An exposed phenylalanine sits in the middle of this largely helical site on interleukin-1 receptor-associated kinase 4 (IRAK4), surrounded by charged and polar side chains. The binder is a 64-residue minibinder. All the structures and binding effects described here are computed, and none is measured.

Target sequence: GSSGSSGMNKPLTPSTYIRNLNVGILRKLSDFIDPQEGWKKLAVAIKKPSGDDRYNQFHIRRFEALLQTGKSPTCELLFDWGTTNCTVGDLVDLLVQIELFAPATLLLPDAVPQTVKSLPPSGPSSG

Starting binder: PEEEEALLAAVPPGEEFSPEQDLAYMKQFYRQNGGSEEAKELIRQDAINRGLMDVYRRFLAYAQ

A model of the two together, with the target as the first chain:
């Protein structure tokens, strides 16, 4: 078979499921979210539909332990959270809420206020 | 594979996957990442964290 589109390298949308993100994208996100315990802020921001925290202290300790083996808490967190059919839009909302604007901009550049972006703007000034 | 995607998409937002849905997710993630060892390791670690080693063993049979 030659139907081997092996990755999602097209633009993301707010409705894209997190479970459909490739490991490459997850790794890029981890570069922004793992430092300064960003992954922990994200984990505590995720709520169940009931309003309760999805991740308790036990979960957070297990994610934190990944650092001792050189693994990314963010990658594992997002893979786990992907079991809930959450979307890129959901993730961006949380990232903005916890003031992690760089990864939010990586996912959905138009969803982040321009005054807080630290990346070069991709404006259409020459087009 | 279409049946597996339909199974996953049918889960209401915020609800937990059943073991069959967990297996479908492991297979889908592995396939979409080209069968990479990086994807397999992520799946393995998640299964350890969530106590899904029976499901992971079934996934290993698929991934072989």
């Amino acid at each position: 078979g030659s139907s081997g589109s092996s990755g999602m390298n097209k633009p993301l949308t707010p409705s894209t499921y997190i479970r459909n993100l490739n490991v490459g994208i997850l790794r890029k996100l981890s570069d922004f979210i793992d430092p300064q315990e960003g992954w922990k802020k994200l984990a505590v921001a995720i709520k169940k539909p009931s309003g309760d925290d999805r991740y308790n202290q036990f979960h957070i300790r297990r994610f934190e332990a990944l650092l001792q083996t050189g693994k990314s808490p963010t990658c594992e967190l997002l893979f786990d959270w992907g079991t809930t059919n959450c979307t890129v839009g959901d993730l961006v909302d949380l990232l903005v809420q916890i003031e992690l604007f760089a990864p939010a901009t990586l996912l959905l550049p138009d969803a982040v206020p321009q005054t807080v972006k630290s990346l070069p703007p991709s404006g259409p000034s020459s087009g | 594979p279409e049946e597996e995607e339909a199974l996953l998409a049918a889960v209401p937002p915020g609800e937990e996957f059943s073991p069959e849905q967990d297996l479908a997710y492991m297979k889908q993630f592995y396939r979409q990442n080209g069968g990479s060892e990086e994807a397999k390791e992520l799946i393995r670690q998640d299964a350890i964290n969530r106590g899904l080693m029976d499901v992971y063993r079934r996934f290993l049979a698929y991934a072989q």

That phenylalanine is the target's F79, and the binder's helices 2 and 3 close around it. Helix 1 and the following loop reach the target's R19 and its T83 to N85 stretch, while helix 3 runs past its K71, E76 and D80. All mutations are in the binder, and each mutant is built on and compared with the best so far, the working design.

The first mutant is E15H/I43E. Loop residue E15 only grazes the target's T83 and T84, while I43 in helix 3 rests on F79. Against the target, this mutant is predicted to perform far worse than the starting design, and no reliable bound structure emerges. A carboxylate beside an aromatic face is the likelier culprit, though the mutations aren't separated.

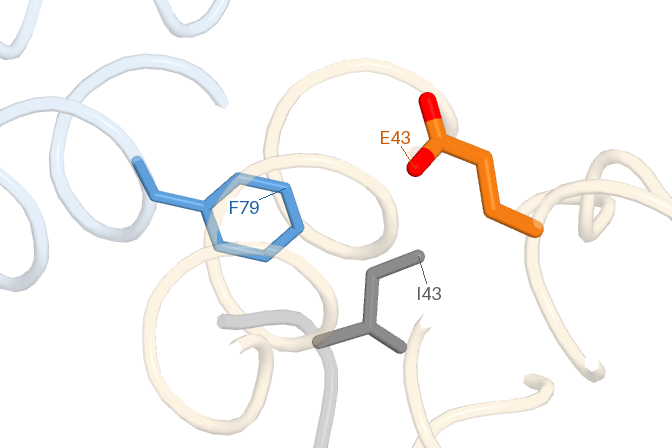
I43E beside the target's F79, laid onto the earlier pose, with the old side chain gray, the new one orange and the target blue. These views use one predicted model apiece and draw its polar contacts as dashes; the text counts only contacts that most of the models share.

In A9G/E41Q/L42K, A9 in helix 1 hardly reaches the target. In helix 3, E41 forms a salt bridge with the target's K71, and L42 lies against C75, E76 and F79. This combination produces much weaker predicted binding, again without a trustworthy placement. Lysine probably pays heavily for burial, but the lost charge pair and a helix-loosening glycine could contribute.

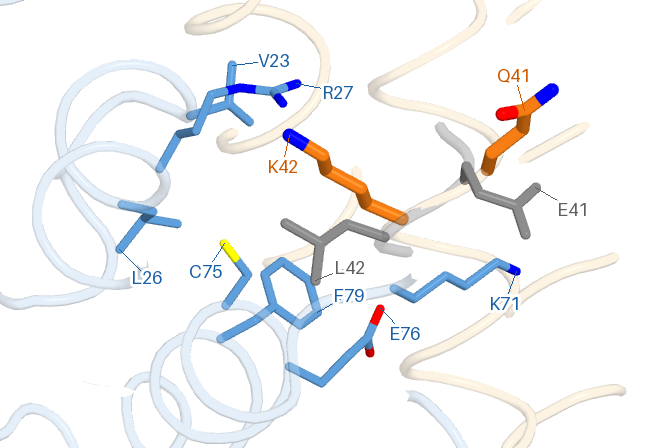
L42K and E41Q laid onto the earlier pose, near the target's K71, C75, E76 and F79.

L8A/F29H changes L8, which leans on the target's R19, and F29 in helix 2, which covers its V23, L26 and F79. With these mutations, the binder is expected to hold the target much more loosely, and its position becomes uncertain. Histidine is smaller and more polar than phenylalanine, so it plausibly suits that greasy patch poorly.

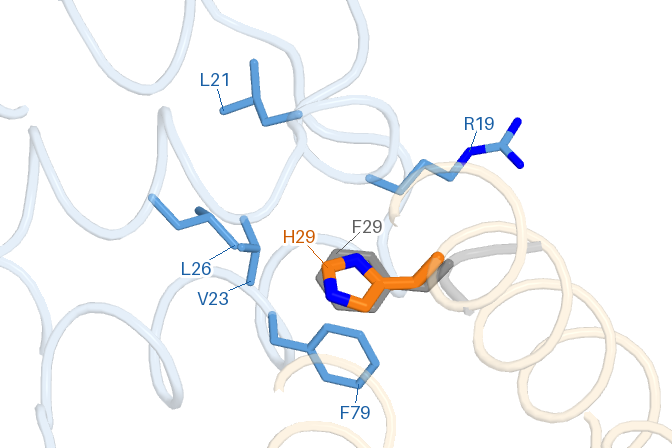
F29H among the target's V23, L26 and F79.

G34E/L42I/N49M combines a loop glycine that is off the interface, the leucine beside the target's F79, and a helix 3 asparagine that just brushes its R62 and E76. The mutant is predicted to outperform the start and becomes the working design. E34 stays clear of the target, I42 keeps leucine's partners, and M49 settles against R62, F63 and D80. Methionine's flexible, nonpolar reach is a plausible source of the gain, though it isn't tested alone.

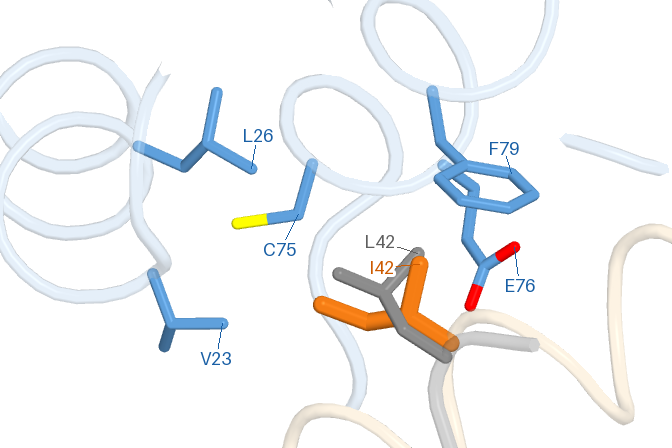
L42I next to the target's C75, E76 and F79.

I42L restores leucine where isoleucine touches the target's C75, E76 and F79. The result is essentially unaltered predicted binding, so I42 stays. Leucine keeps C75 and F79 but loses E76. Either isomer seems to fit, which suggests the previous gain comes from N49M or G34E.

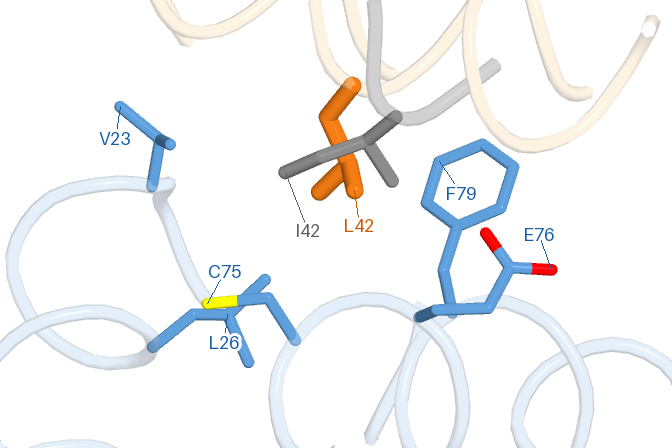
I42L with the target's C75, E76 and F79.

E5D/Q28M/I42Y alters the same position, along with E5 in helix 1, which pairs with the target's R19, and Q28 in helix 2, which hydrogen-bonds to R19 and N20. So modified, the binder is predicted to bind far more loosely. D5 keeps the salt bridge, but M28 merely rests against R19, and Y42 touches V23 and C75 without engaging F79. Lost hydrogen bonds and an oversized ring are both reasonable suspects.

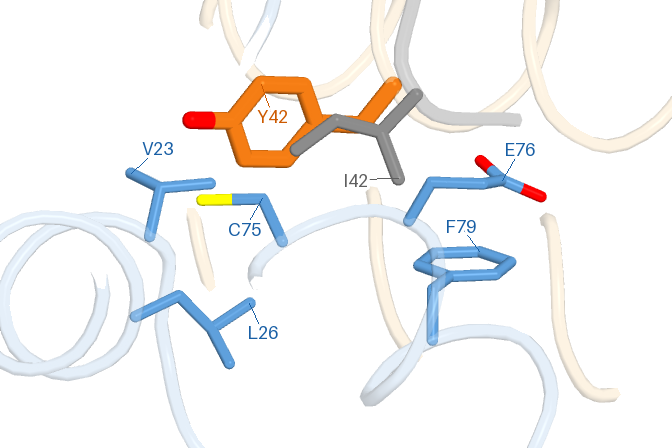
I42Y near the target's V23, C75 and F79.

E5R/Q32V changes that R19 partner again, plus Q32 in helix 2, which hydrogen-bonds to the target's backbone from R19 to L21. In the model, this mutant performs far worse than the working design. R5 makes no lasting contact, and V32 reaches only N22. Arginine facing arginine is unfavorable, and valine, short and poor in helices, probably offers too little in place of those bonds.

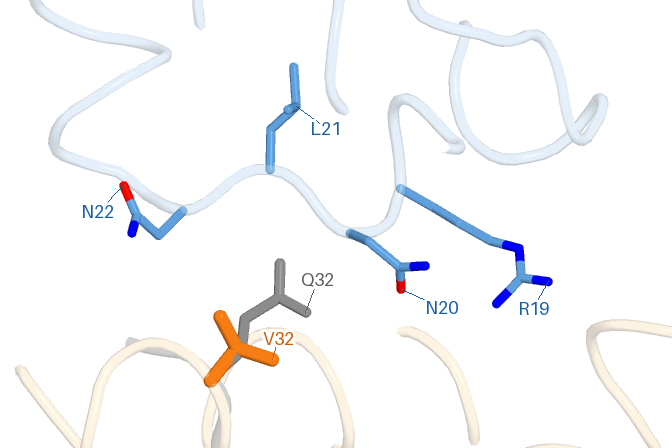
Q32V beside the target's R19, N20, L21 and N22.

N33L/R50H involves N33 in helix 2, which touches the target's N22 and hydrogen-bonds to the V23 backbone, and R50 in helix 3, which pairs with D80. These mutations give much weaker computed binding. L33 touches V23 without the hydrogen bond, H50 offers D80 a hydrogen bond instead of a salt bridge, and the binder's F29 loses V23 and L26. N33 may help seat helix 2, although R50H could share the blame.

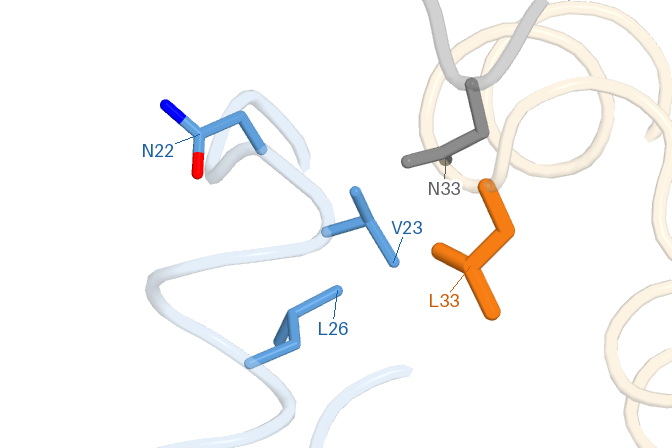
N33L with the target's N22, V23 and L26.

In F17Y/Y25L, loop residue F17 rests on the target's T83. Y25 in helix 2 contacts R19, F79, G82 and T83 and hydrogen-bonds to the F79 backbone. Carrying both mutations, the binder is expected to bind about as before, and neither is kept. L25 loses G82 and the hydrogen bond, while Y17 adds hydrogen bonds to R19 and N85, so a loss and a gain may be cancelling.

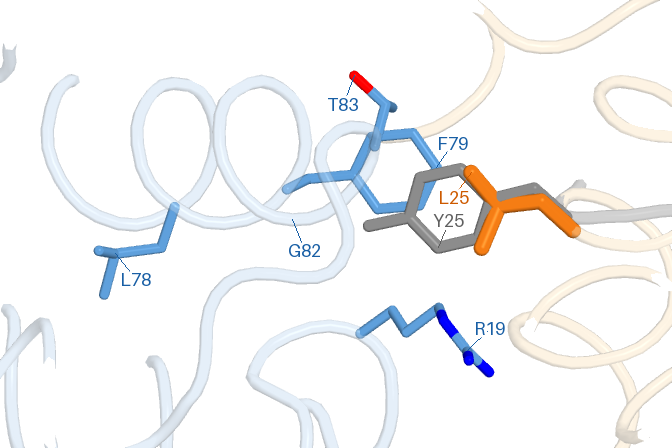
Y25L among the target's R19, F79, G82 and T83.

L8E/R57E changes L8, which touches the target's R19 and makes a backbone hydrogen bond to N85, and R57 in helix 4, away from the interface. The mutant is predicted to perform on par with the working design, which stands. E8 moves to the target's Y17, while the binder's E4 and L7 take up R19. Helix 1 seems able to rearrange, making F29H the stronger suspect in L8A/F29H.

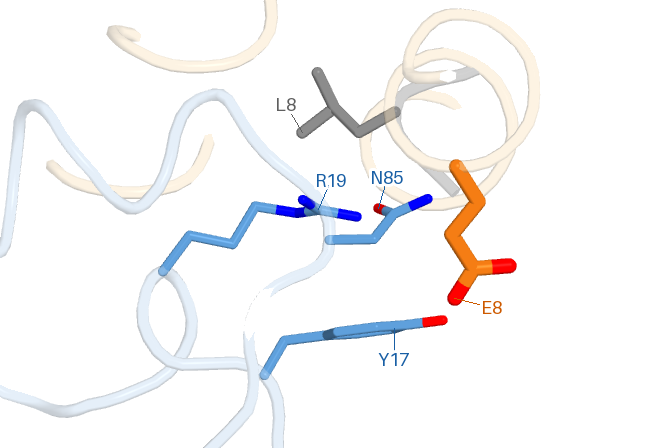
L8E near the target's Y17, R19 and N85.

Q28W/I43L replaces the glutamine bonded to the target's R19 and N20 and the isoleucine on F79. What this produces is far weaker predicted binding. W28 lies against the same residues without hydrogen bonds, and L43 still touches F79. As with Q28M, losing the amide may be costly, though neither mutation is isolated.

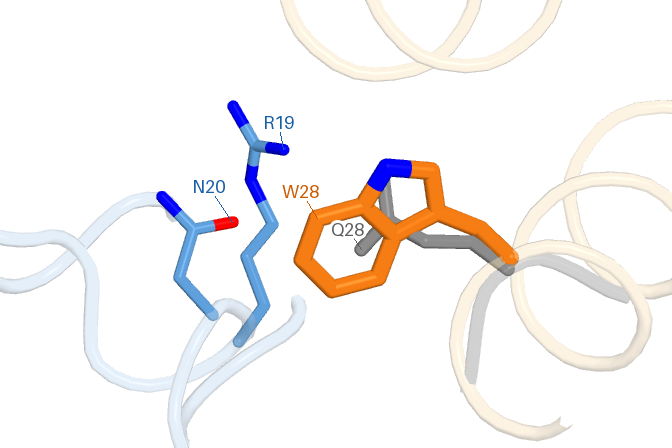
Q28W beside the target's R19 and N20.

E37Q/Q45E swaps acid and amide in helix 3, where E37 has no regular partner and Q45 lies along the target's L66, K71 and E76. With the swap, modelled binding is about the same, and the working design stays. E45 keeps those contacts and adds a salt bridge to K71, but the binder's E41 no longer nestles against that lysine. The acids may simply be sharing a partner.

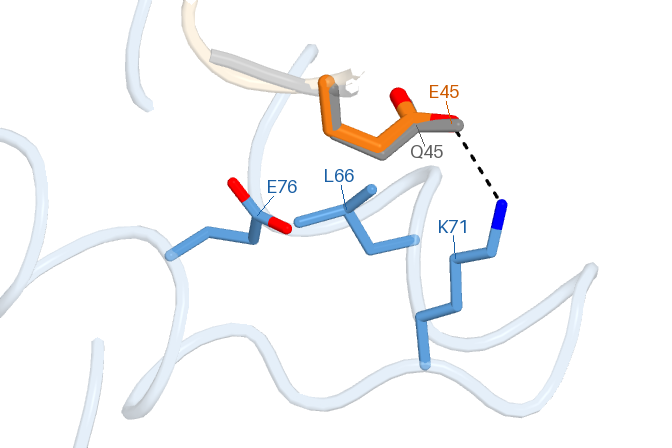
Q45E with the target's L66, K71 and E76.

Y25F removes only the hydroxyl that bonds to the target's F79 backbone. This mutant is predicted to do worse than the working design. The ring still meets R19, F79 and T83, but the hydrogen bond and G82 contact disappear. The hydroxyl appears useful. L25 lacks it too, so that mutant may have been rescued by Y17, or leucine may fit differently.

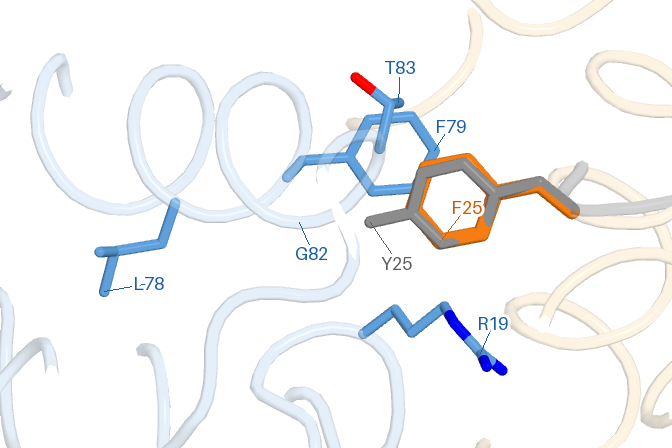
Y25F among the target's R19, F79, G82 and T83.

D46N changes a helix 3 aspartate that touches the target's F79 and sits close to its D80, another acid. The mutation yields tighter predicted binding and joins the working design. N46 stays on F79 and hydrogen-bonds to D80, although R50's salt bridge to D80 drops out. The likely explanation is that an amide of nearly the same shape turns repulsion into attraction.

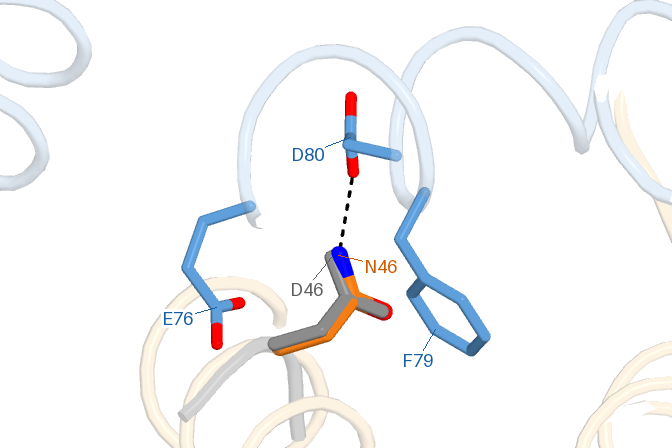
D46N beside the target's E76, F79 and D80.

F17L/D22N/I43M covers F17 on the target's T83, D22 in helix 2 with no consistent contact, and I43 on F79. After these changes, the binder is expected to bind much as it did, so they are not kept. L17 and M43 retain their partners, and R50's salt bridge returns. Both contact positions appear to accept another hydrophobic side chain.

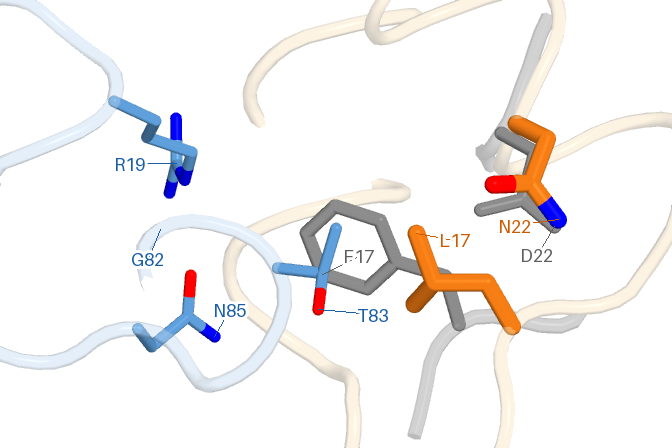
F17L and D22N, with the target's R19, T83 and N85.

D22N/Q32L pairs the same off-interface mutation with a change at Q32, which is bonded to the target's R19 and L21 backbone. The mutant is predicted to beat the working design and replaces it. The binder's N22 makes no lasting contact, L32 spreads across the target's N20, L21 and N22, and R50 again pairs with D80. Q32L is the likelier contributor, since D22N brought no evident gain in the previous mutant. Leucine reaches farther than valine and favors helices, perhaps enough to repay the lost hydrogen bonds.

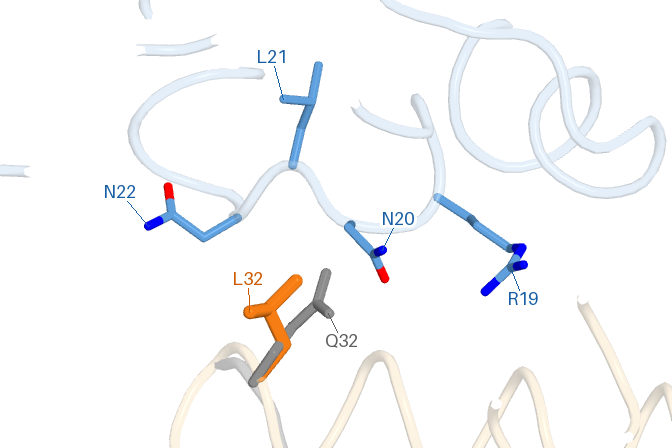
Q32L along the target's N20, L21 and N22.

In A9G/A39R/E41D, A9 skims the target's Y17, R19 and N85, A39 in helix 3 skims V23, and E41 lies against K71 in a salt bridge. The outcome is weaker computed binding. G9 remains marginal and R39 finds no partner. The shorter D41 keeps the salt bridge but loses the snug contact and sits near the target's E76. That repulsion could matter, as could glycine in a helix.

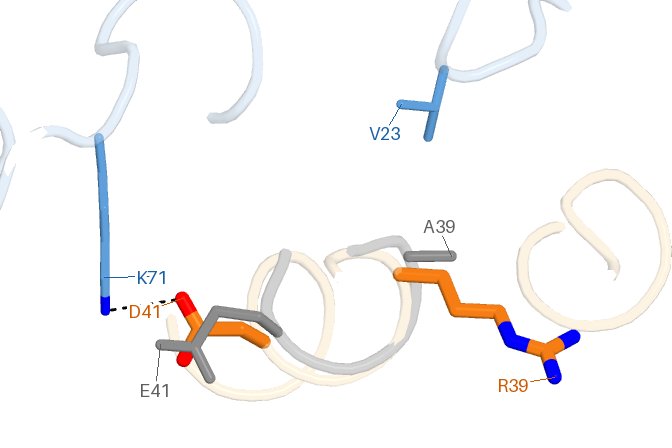
E41D and A39R near the target's V23 and K71.

The best design overall is therefore the one reached with D22N/Q32L. It carries D22N/Q32L/G34E/L42I/D46N/N49M and has a confidently modelled interface, with far better predicted binding than the start.

Final binder: PEEEEALLAAVPPGEEFSPEQNLAYMKQFYRLNEGSEEAKEIIRQNAIMRGLMDVYRRFLAYAQ

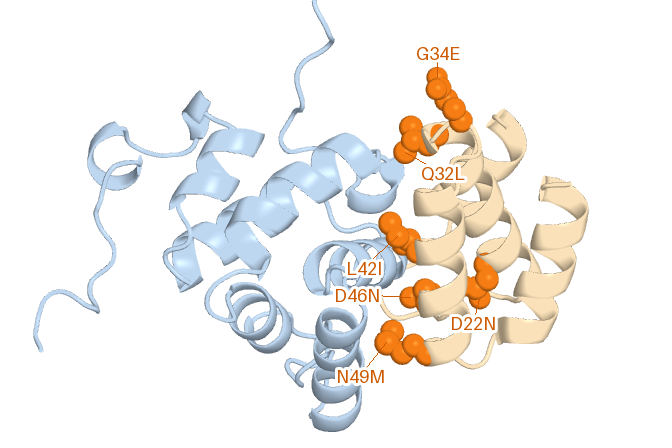
The final complex, with the target pale blue, the binder pale orange and side chains that differ from the start as orange spheres.

For this target, the predictions favor a hydrophobic collar around F79: phenylalanine at binder position 29, isoleucine or leucine at 42, and isoleucine or methionine at 43. Tyrosine at 25 adds a backbone hydrogen bond. Farther out, they favor leucine at 32 along the target's N20 to N22 and methionine at 49 against its R62 and F63, though both arrive with other mutations.

At the polar rim, the clearest predicted preference is asparagine over aspartate at 46, facing the target's D80. The best designs also keep the hydrogen-bonding Q28 and N33, an acid at 5 for R19, glutamate at 41 for K71, and arginine at 50 for D80. Positions 8, 17 and 45 look more forgiving. The models argue against charged or polar side chains in the collar, a bulky ring at 42, like charges facing each other, and giving up a hydrogen bond without getting a good fit in return.